The binder covers a mostly helical surface of an HPt domain-containing protein from Pseudomonas, where leucines and other nonpolar side chains lie among charged and polar ones. It is an antibody Fv, and we compare each mutant with the parent sequence, meaning the best design so far. All structures and binding effects here are computed, with nothing measured at the bench.

Target: MIDRMTHIIDELQALTGGDITLTRRLLEEVLRNCALDCENLLAIAPDDHPGMLDIAHRINGAARIVQARAVYEACQVLEASDPHDDLRPGRDALHLALVQLQTDLQRTLAKLDE

Starting binder: VH: QVQLQESGPGLVKPSETLSLTCTVSGFSISSYDLHWVRQAPGKGLEWLGVILPRGFAYYNTPFTSRLTISVDTSKNQFSLKLSSVTAADTAVYYCAREYFDYFDHWGQGTLVTVSS VL: EIVLTQSPDFQSVTPKEKVTITCRASQSVSKNLHWYQQKPDQSPKLLIKHASTLQSGIPSRFSGSGSGTDFTLTINSLEAEDAATYYCQQGYNFPVTFGQGTKLEIK

Binder residues carry H: or L: for the heavy or light chain, and target residues have no prefix. Numbering is sequential along each chain.

## Mutant 1: H:D33R

Predicted binding after H:D33R is far worse than that of the parent sequence. H:Asp33, in CDR-H1, forms a salt bridge with Arg64, whereas the mutant cannot be placed reliably. Two positive charges facing each other are the likely problem.

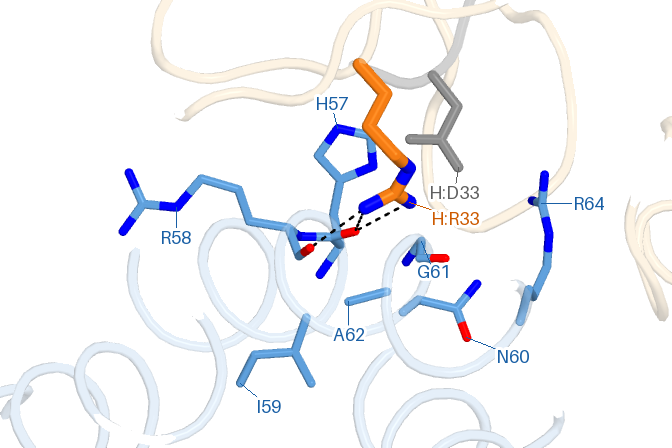
H:D33R near Gly61 and Arg64, with the old side chain gray, the new one orange and target residues blue. Dashes in these pictures mark polar contacts in a single prediction; a bond that most other predictions lack is treated as absent in the text.

## Mutant 2: L:Y92N

L:Y92N seems to hurt modelled binding. The CDR-L3 tyrosine rests against Arg69 and Tyr72, while asparagine only grazes Arg64, Gln67 and Tyr72. A new hydrogen bond from L:Asn93 to Gln67 apparently cannot make up for the lost packing.

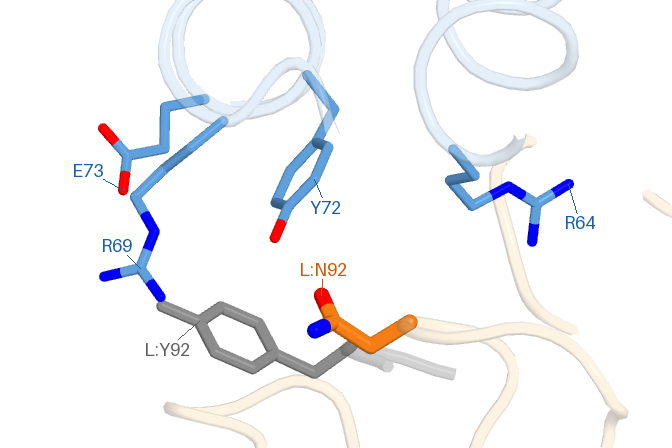
L:Y92N beside Arg64, Arg69 and Tyr72.

## Mutant 3: H:F56A

For H:F56A, the model expects binding to fall sharply. H:Phe56, in CDR-H2, lies against Leu26, and with alanine no convincing complex emerges. A methyl group is probably too small to cover this nonpolar spot.

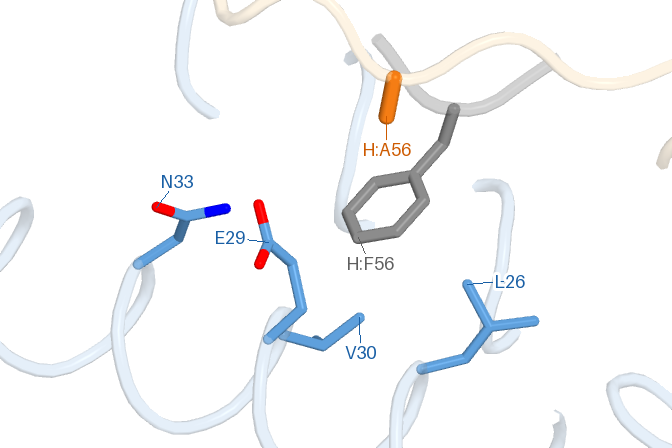
H:F56A near Leu26, Glu29 and Val30.

## Mutant 4: H:F100E

H:F100E leaves predicted binding far below that of the parent sequence. H:Phe100, in CDR-H3, nestles among Ala56, His57, Asn60, Cys75 and Glu79. The mutant's position is uncertain, but burying a negative charge beside Glu79 would plausibly be costly.

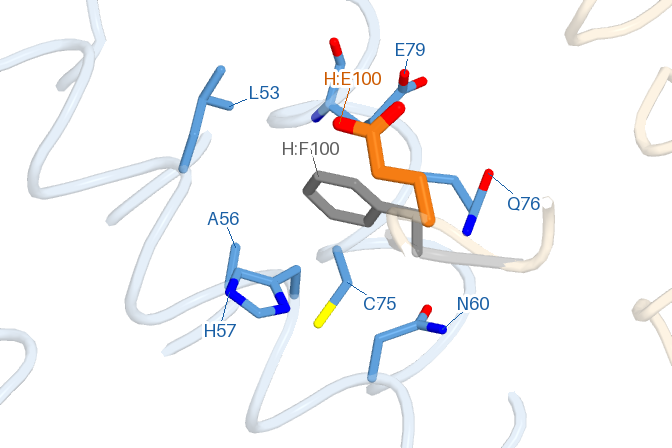
H:F100E laid onto the earlier design's pose, among Ala56, His57, Asn60, Cys75 and Glu79.

## Mutant 5: H:Y32S

H:Y32S appears to damage computed binding badly. H:Tyr32, in CDR-H1, leans on His57, and the serine version finds no dependable fit. Serine keeps a hydroxyl, but likely lacks the reach and flat surface to meet the histidine.

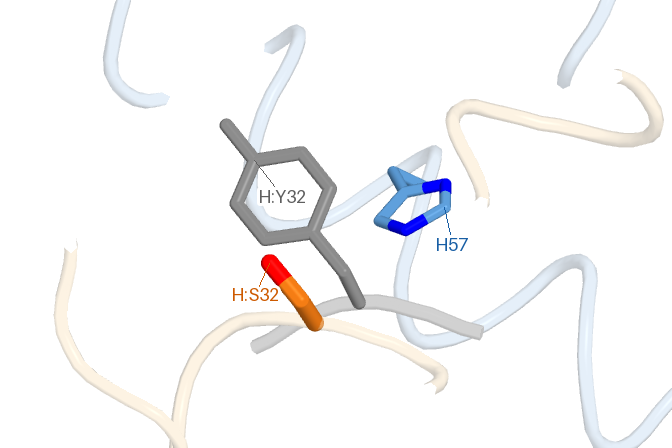
H:Y32S next to His57.

## Mutant 6: H:R54F

With H:R54F, binding is expected to rise. The CDR-H2 arginine hydrogen-bonds to Asn33 and forms a salt bridge with Asp37. Phenylalanine instead spreads across Glu29, Val30, Asn33 and Ile65, suggesting that, in this background, covering the patch is worth more than the polar links. Elsewhere, L:Lys49 gains a salt bridge to Glu79 and H:Asp33 loses its own to Arg64. The swap is kept.

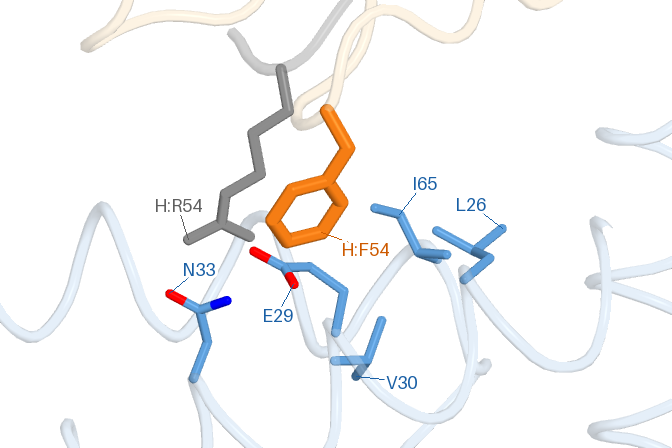
H:R54F near Glu29, Val30, Asn33 and Ile65, with the old binder laid onto the new pose.

## Mutant 7: H:Y32N

After H:Y32N, modelled binding is much weaker than the parent sequence's. Asparagine removes the ring that meets His57, and no reliable complex results. As with serine, a small polar group seems a poor substitute.

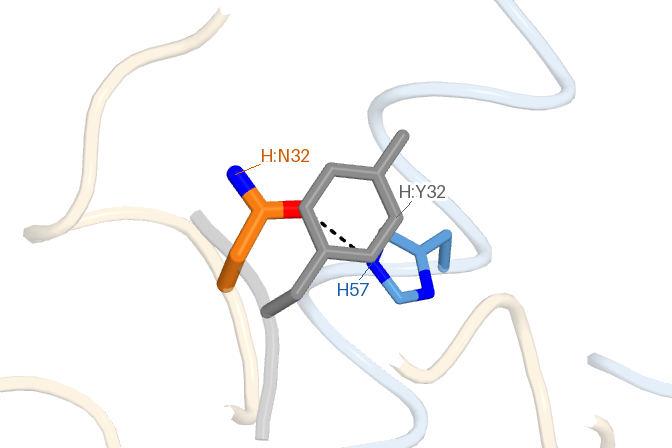
H:Y32N beside His57.

## Mutant 8: H:Y99H

H:Y99H looks harmful to predicted binding. Histidine keeps this CDR-H3 position against His57 and adds a hydrogen bond to Glu79. However, H:Ser31 loses its backbone hydrogen bond to His57, and H:Phe100 loses touch with Ala56. Other contacts are gained, so the cause is unclear.

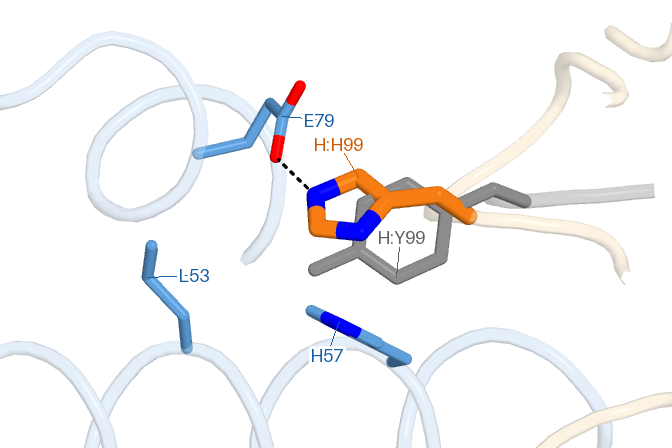
H:Y99H with Leu53, His57 and Glu79.

## Mutant 9: H:P53I and L:Y92E

For H:P53I with L:Y92E, the model expects stronger binding. In CDR-H2, the proline touches Ile65, while isoleucine meets Arg58. In CDR-L3, glutamate replaces the tyrosine's packing on Arg69 and Tyr72 with a salt bridge and a hydrogen bond, respectively, and its backbone bonds to Gln67. Either swap could be responsible, and both are carried forward.

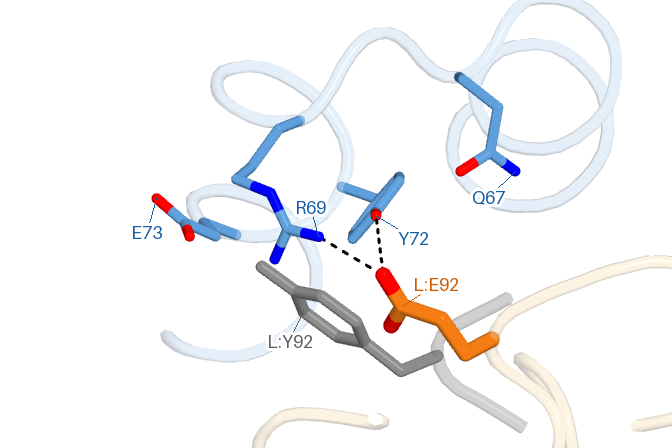
L:Y92E among Gln67, Arg69 and Tyr72.

## Mutant 10: H:Y99V

Computed binding after H:Y99V is far poorer than that of the parent sequence. H:Tyr99 sits against His57, and the valine mutant cannot be positioned with confidence. Histidine costs less here, which hints that a flat ring suits the site better than a short, branched side chain.

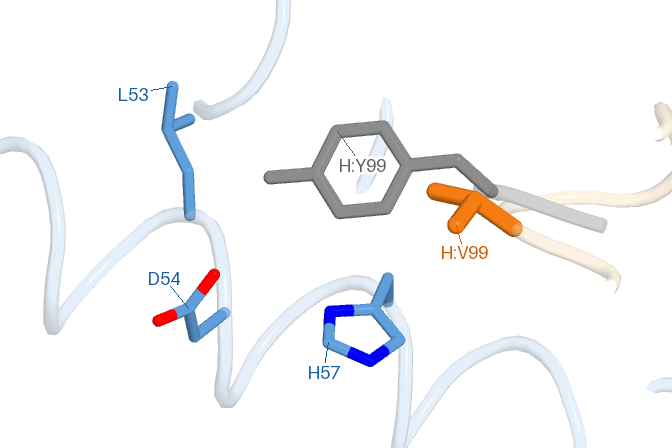
H:Y99V near Leu53, Asp54 and His57.

## Mutant 11: H:D33F

H:D33F seems to help modelled binding. By now the aspartate only brushes Gly61 and Arg64, whereas phenylalanine settles onto Gly61 and Ile65. Glycine has no side chain, which probably leaves room for a ring against the helix. H:Phe100 also regains a backbone hydrogen bond to His57. This mutant becomes the parent sequence.

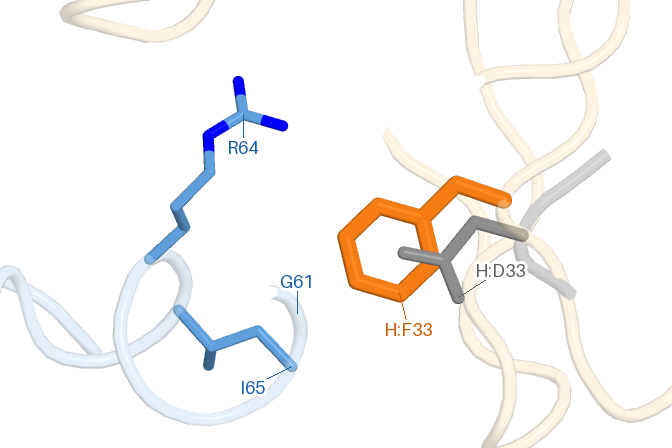
H:D33F facing Gly61, Arg64 and Ile65.

## Mutant 12: L:E92L

The model expects binding to rise with L:E92L. Leucine gives up the salt bridge to Arg69 and the hydrogen bond to Tyr72, but packs against that ring and keeps the backbone bond to Gln67. Meanwhile, H:Ile53 picks up Leu26, Glu29 and Val30 as H:Phe54 leaves Val30 and Asn33. Nonpolar packing at either site may explain the gain, and the swap stays.

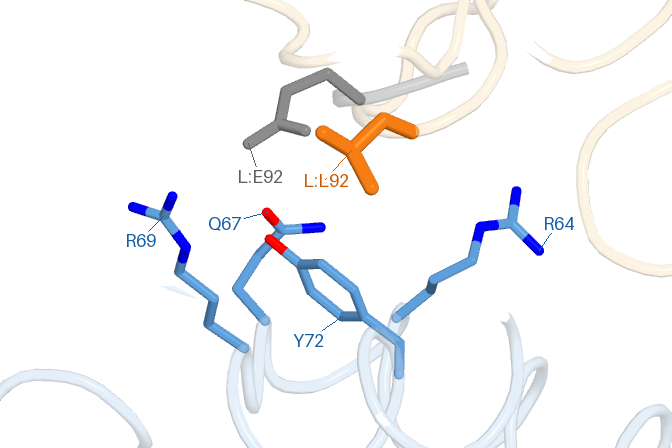
L:E92L beside Gln67, Arg69 and Tyr72.

## Mutant 13: H:F100Y

H:F100Y is predicted to bind worse than the parent sequence. Tyrosine touches the same five residues as phenylalanine and adds hydrogen bonds to the backbones of Leu53 and His57. Yet its own backbone bond to Asn60 disappears, and H:Ile53 leaves Leu26, Glu29 and Val30. Fitting in the hydroxyl may shift the binder unfavorably.

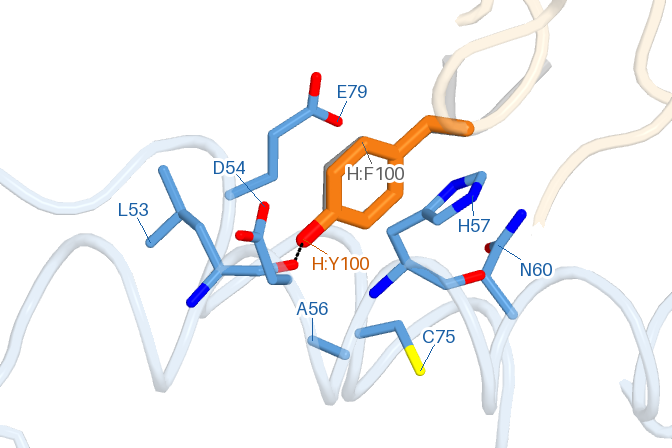
H:F100Y among Leu53, His57, Asn60 and Glu79.

## Mutant 14: H:F54R

H:F54R seems not to matter for predicted binding. Phenylalanine lies along Arg25, Leu26 and Glu29, while arginine forms a salt bridge with Glu29 but approaches the like-charged Arg32. The ring's earlier advantage may have faded because H:Ile53 now covers much of the nonpolar patch. The parent sequence keeps phenylalanine.

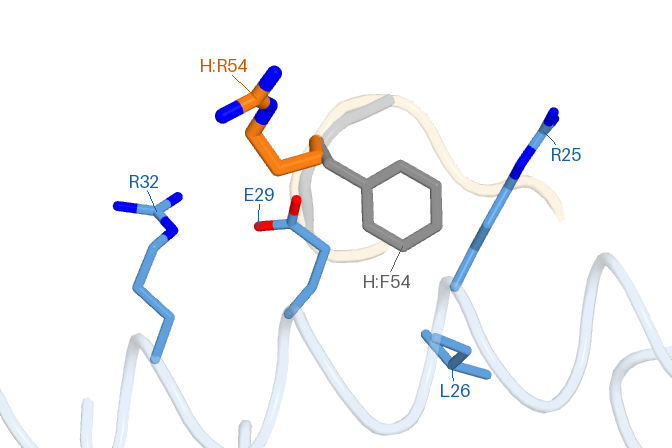
H:F54R near Arg25, Leu26, Glu29 and Arg32.

## Mutant 15: H:Y58W

For H:Y58W, binding is expected to drop. Both rings touch Leu15 from this CDR-H2 position, but H:Ile53 loses Leu26, Glu29 and Val30, while H:Phe54 moves onto Val30, Asn33 and Ile65. The bulkier tryptophan may push the loop into a less favorable arrangement.

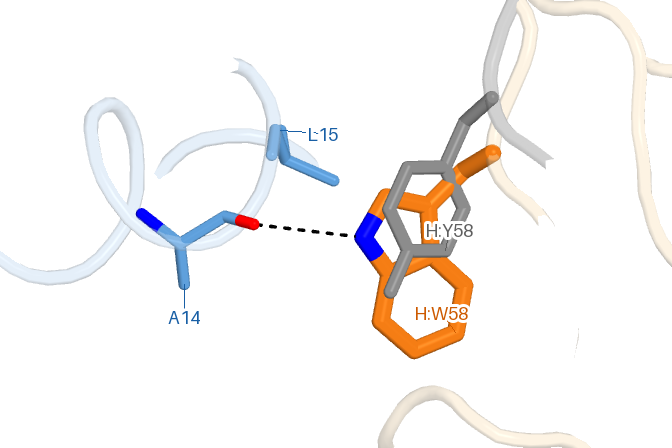
H:Y58W next to Ala14 and Leu15.

## Mutant 16: H:S31K and H:Y32R

With H:S31K and H:Y32R together, computed binding is far worse than the parent sequence's. Both original CDR-H1 residues engage His57, the serine through its backbone and the tyrosine by packing. The mutant has no trustworthy pose. The lost ring or the added positive charge could be responsible, and the swaps cannot be judged separately.

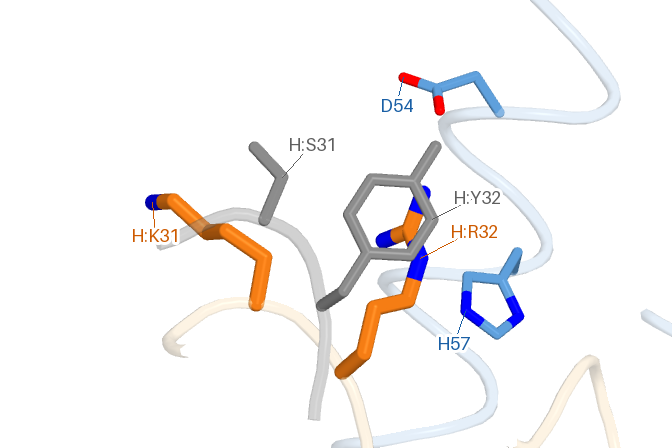
H:S31K and H:Y32R near Asp54 and His57.

## Mutant 17: H:S31T and H:F100V

Pairing H:S31T with H:F100V appears to hurt modelled binding severely. H:Ser31 bonds to His57 and H:Phe100 fills the adjoining site, but the double mutant yields no credible complex. Valine plausibly leaves that site underfilled, although threonine may contribute too.

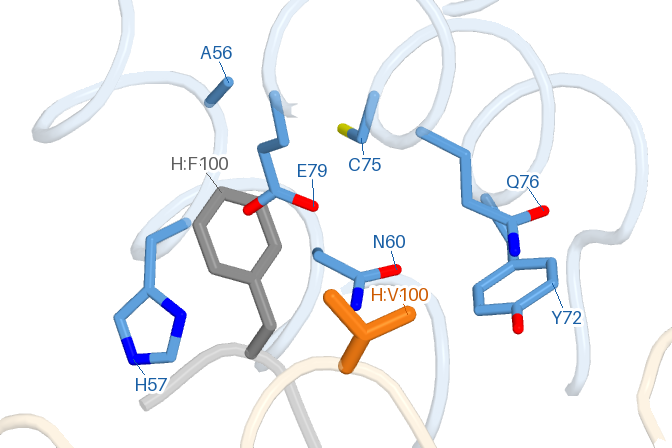
H:F100V among Ala56, His57, Asn60, Cys75 and Glu79.

## Mutant 18: H:F54Y

For H:F54Y, the model expects binding to hold. Tyrosine keeps Leu26 and Glu29 and trades Arg25 for Val30 and Asn33, while H:Ile53 gives up Leu26, Glu29 and Val30. The two neighbors seem to compensate for each other, and the parent sequence is unchanged.

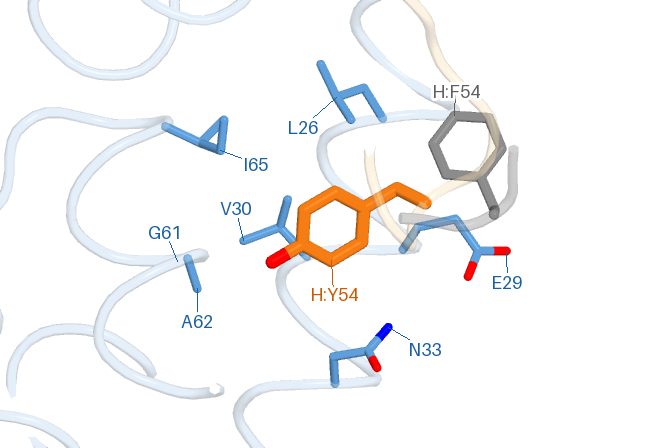
H:F54Y beside Leu26, Glu29, Val30 and Asn33.

## What this target wants

The best design overall is mutant 12, which carries H:D33F, H:P53I, H:R54F and L:Y92L relative to the start. It is predicted to bind far better than the starting binder, and its interface is modelled with confidence.

Final binder: VH: QVQLQESGPGLVKPSETLSLTCTVSGFSISSYFLHWVRQAPGKGLEWLGVILIFGFAYYNTPFTSRLTISVDTSKNQFSLKLSSVTAADTAVYYCAREYFDYFDHWGQGTLVTVSS VL: EIVLTQSPDFQSVTPKEKVTITCRASQSVSKNLHWYQQKPDQSPKLLIKHASTLQSGIPSRFSGSGSGTDFTLTINSLEAEDAATYYCQQGLNFPVTFGQGTKLEIK

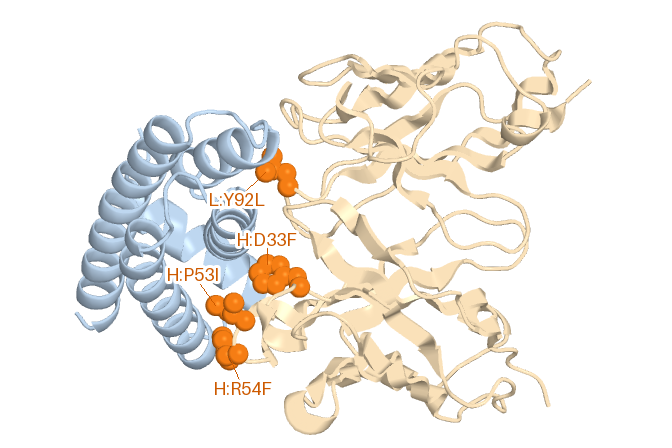
The whole final complex, with the target pale blue, the binder pale orange and side chains that differ from the start as orange spheres.

The predictions favor a cluster of aromatic rings around His57: tyrosine at H:32 and H:99, and phenylalanine at H:100. Even close relatives, histidine at H:99 or tyrosine at H:100, fare worse despite forming new hydrogen bonds.

They also favor nonpolar cover nearby, with H:Phe33 over Gly61 and Ile65, H:Phe56 against Leu15, Leu22 and Leu26, and L:Leu92 on Tyr72. H:Ile53 fits this pattern, though it is never tested alone. With it in place, H:54 accepts phenylalanine, tyrosine or arginine about equally. Polar links from H:Glu98 to Arg64, and from H:Tyr102 and L:His50 to Glu79, also feature in the modelled interface, but no swap probes them.

The changes to avoid, on these predictions, are shrinking the rings at H:32, H:56 or H:99, or putting arginine at H:33, glutamate at H:100, tryptophan at H:58 or asparagine at L:92.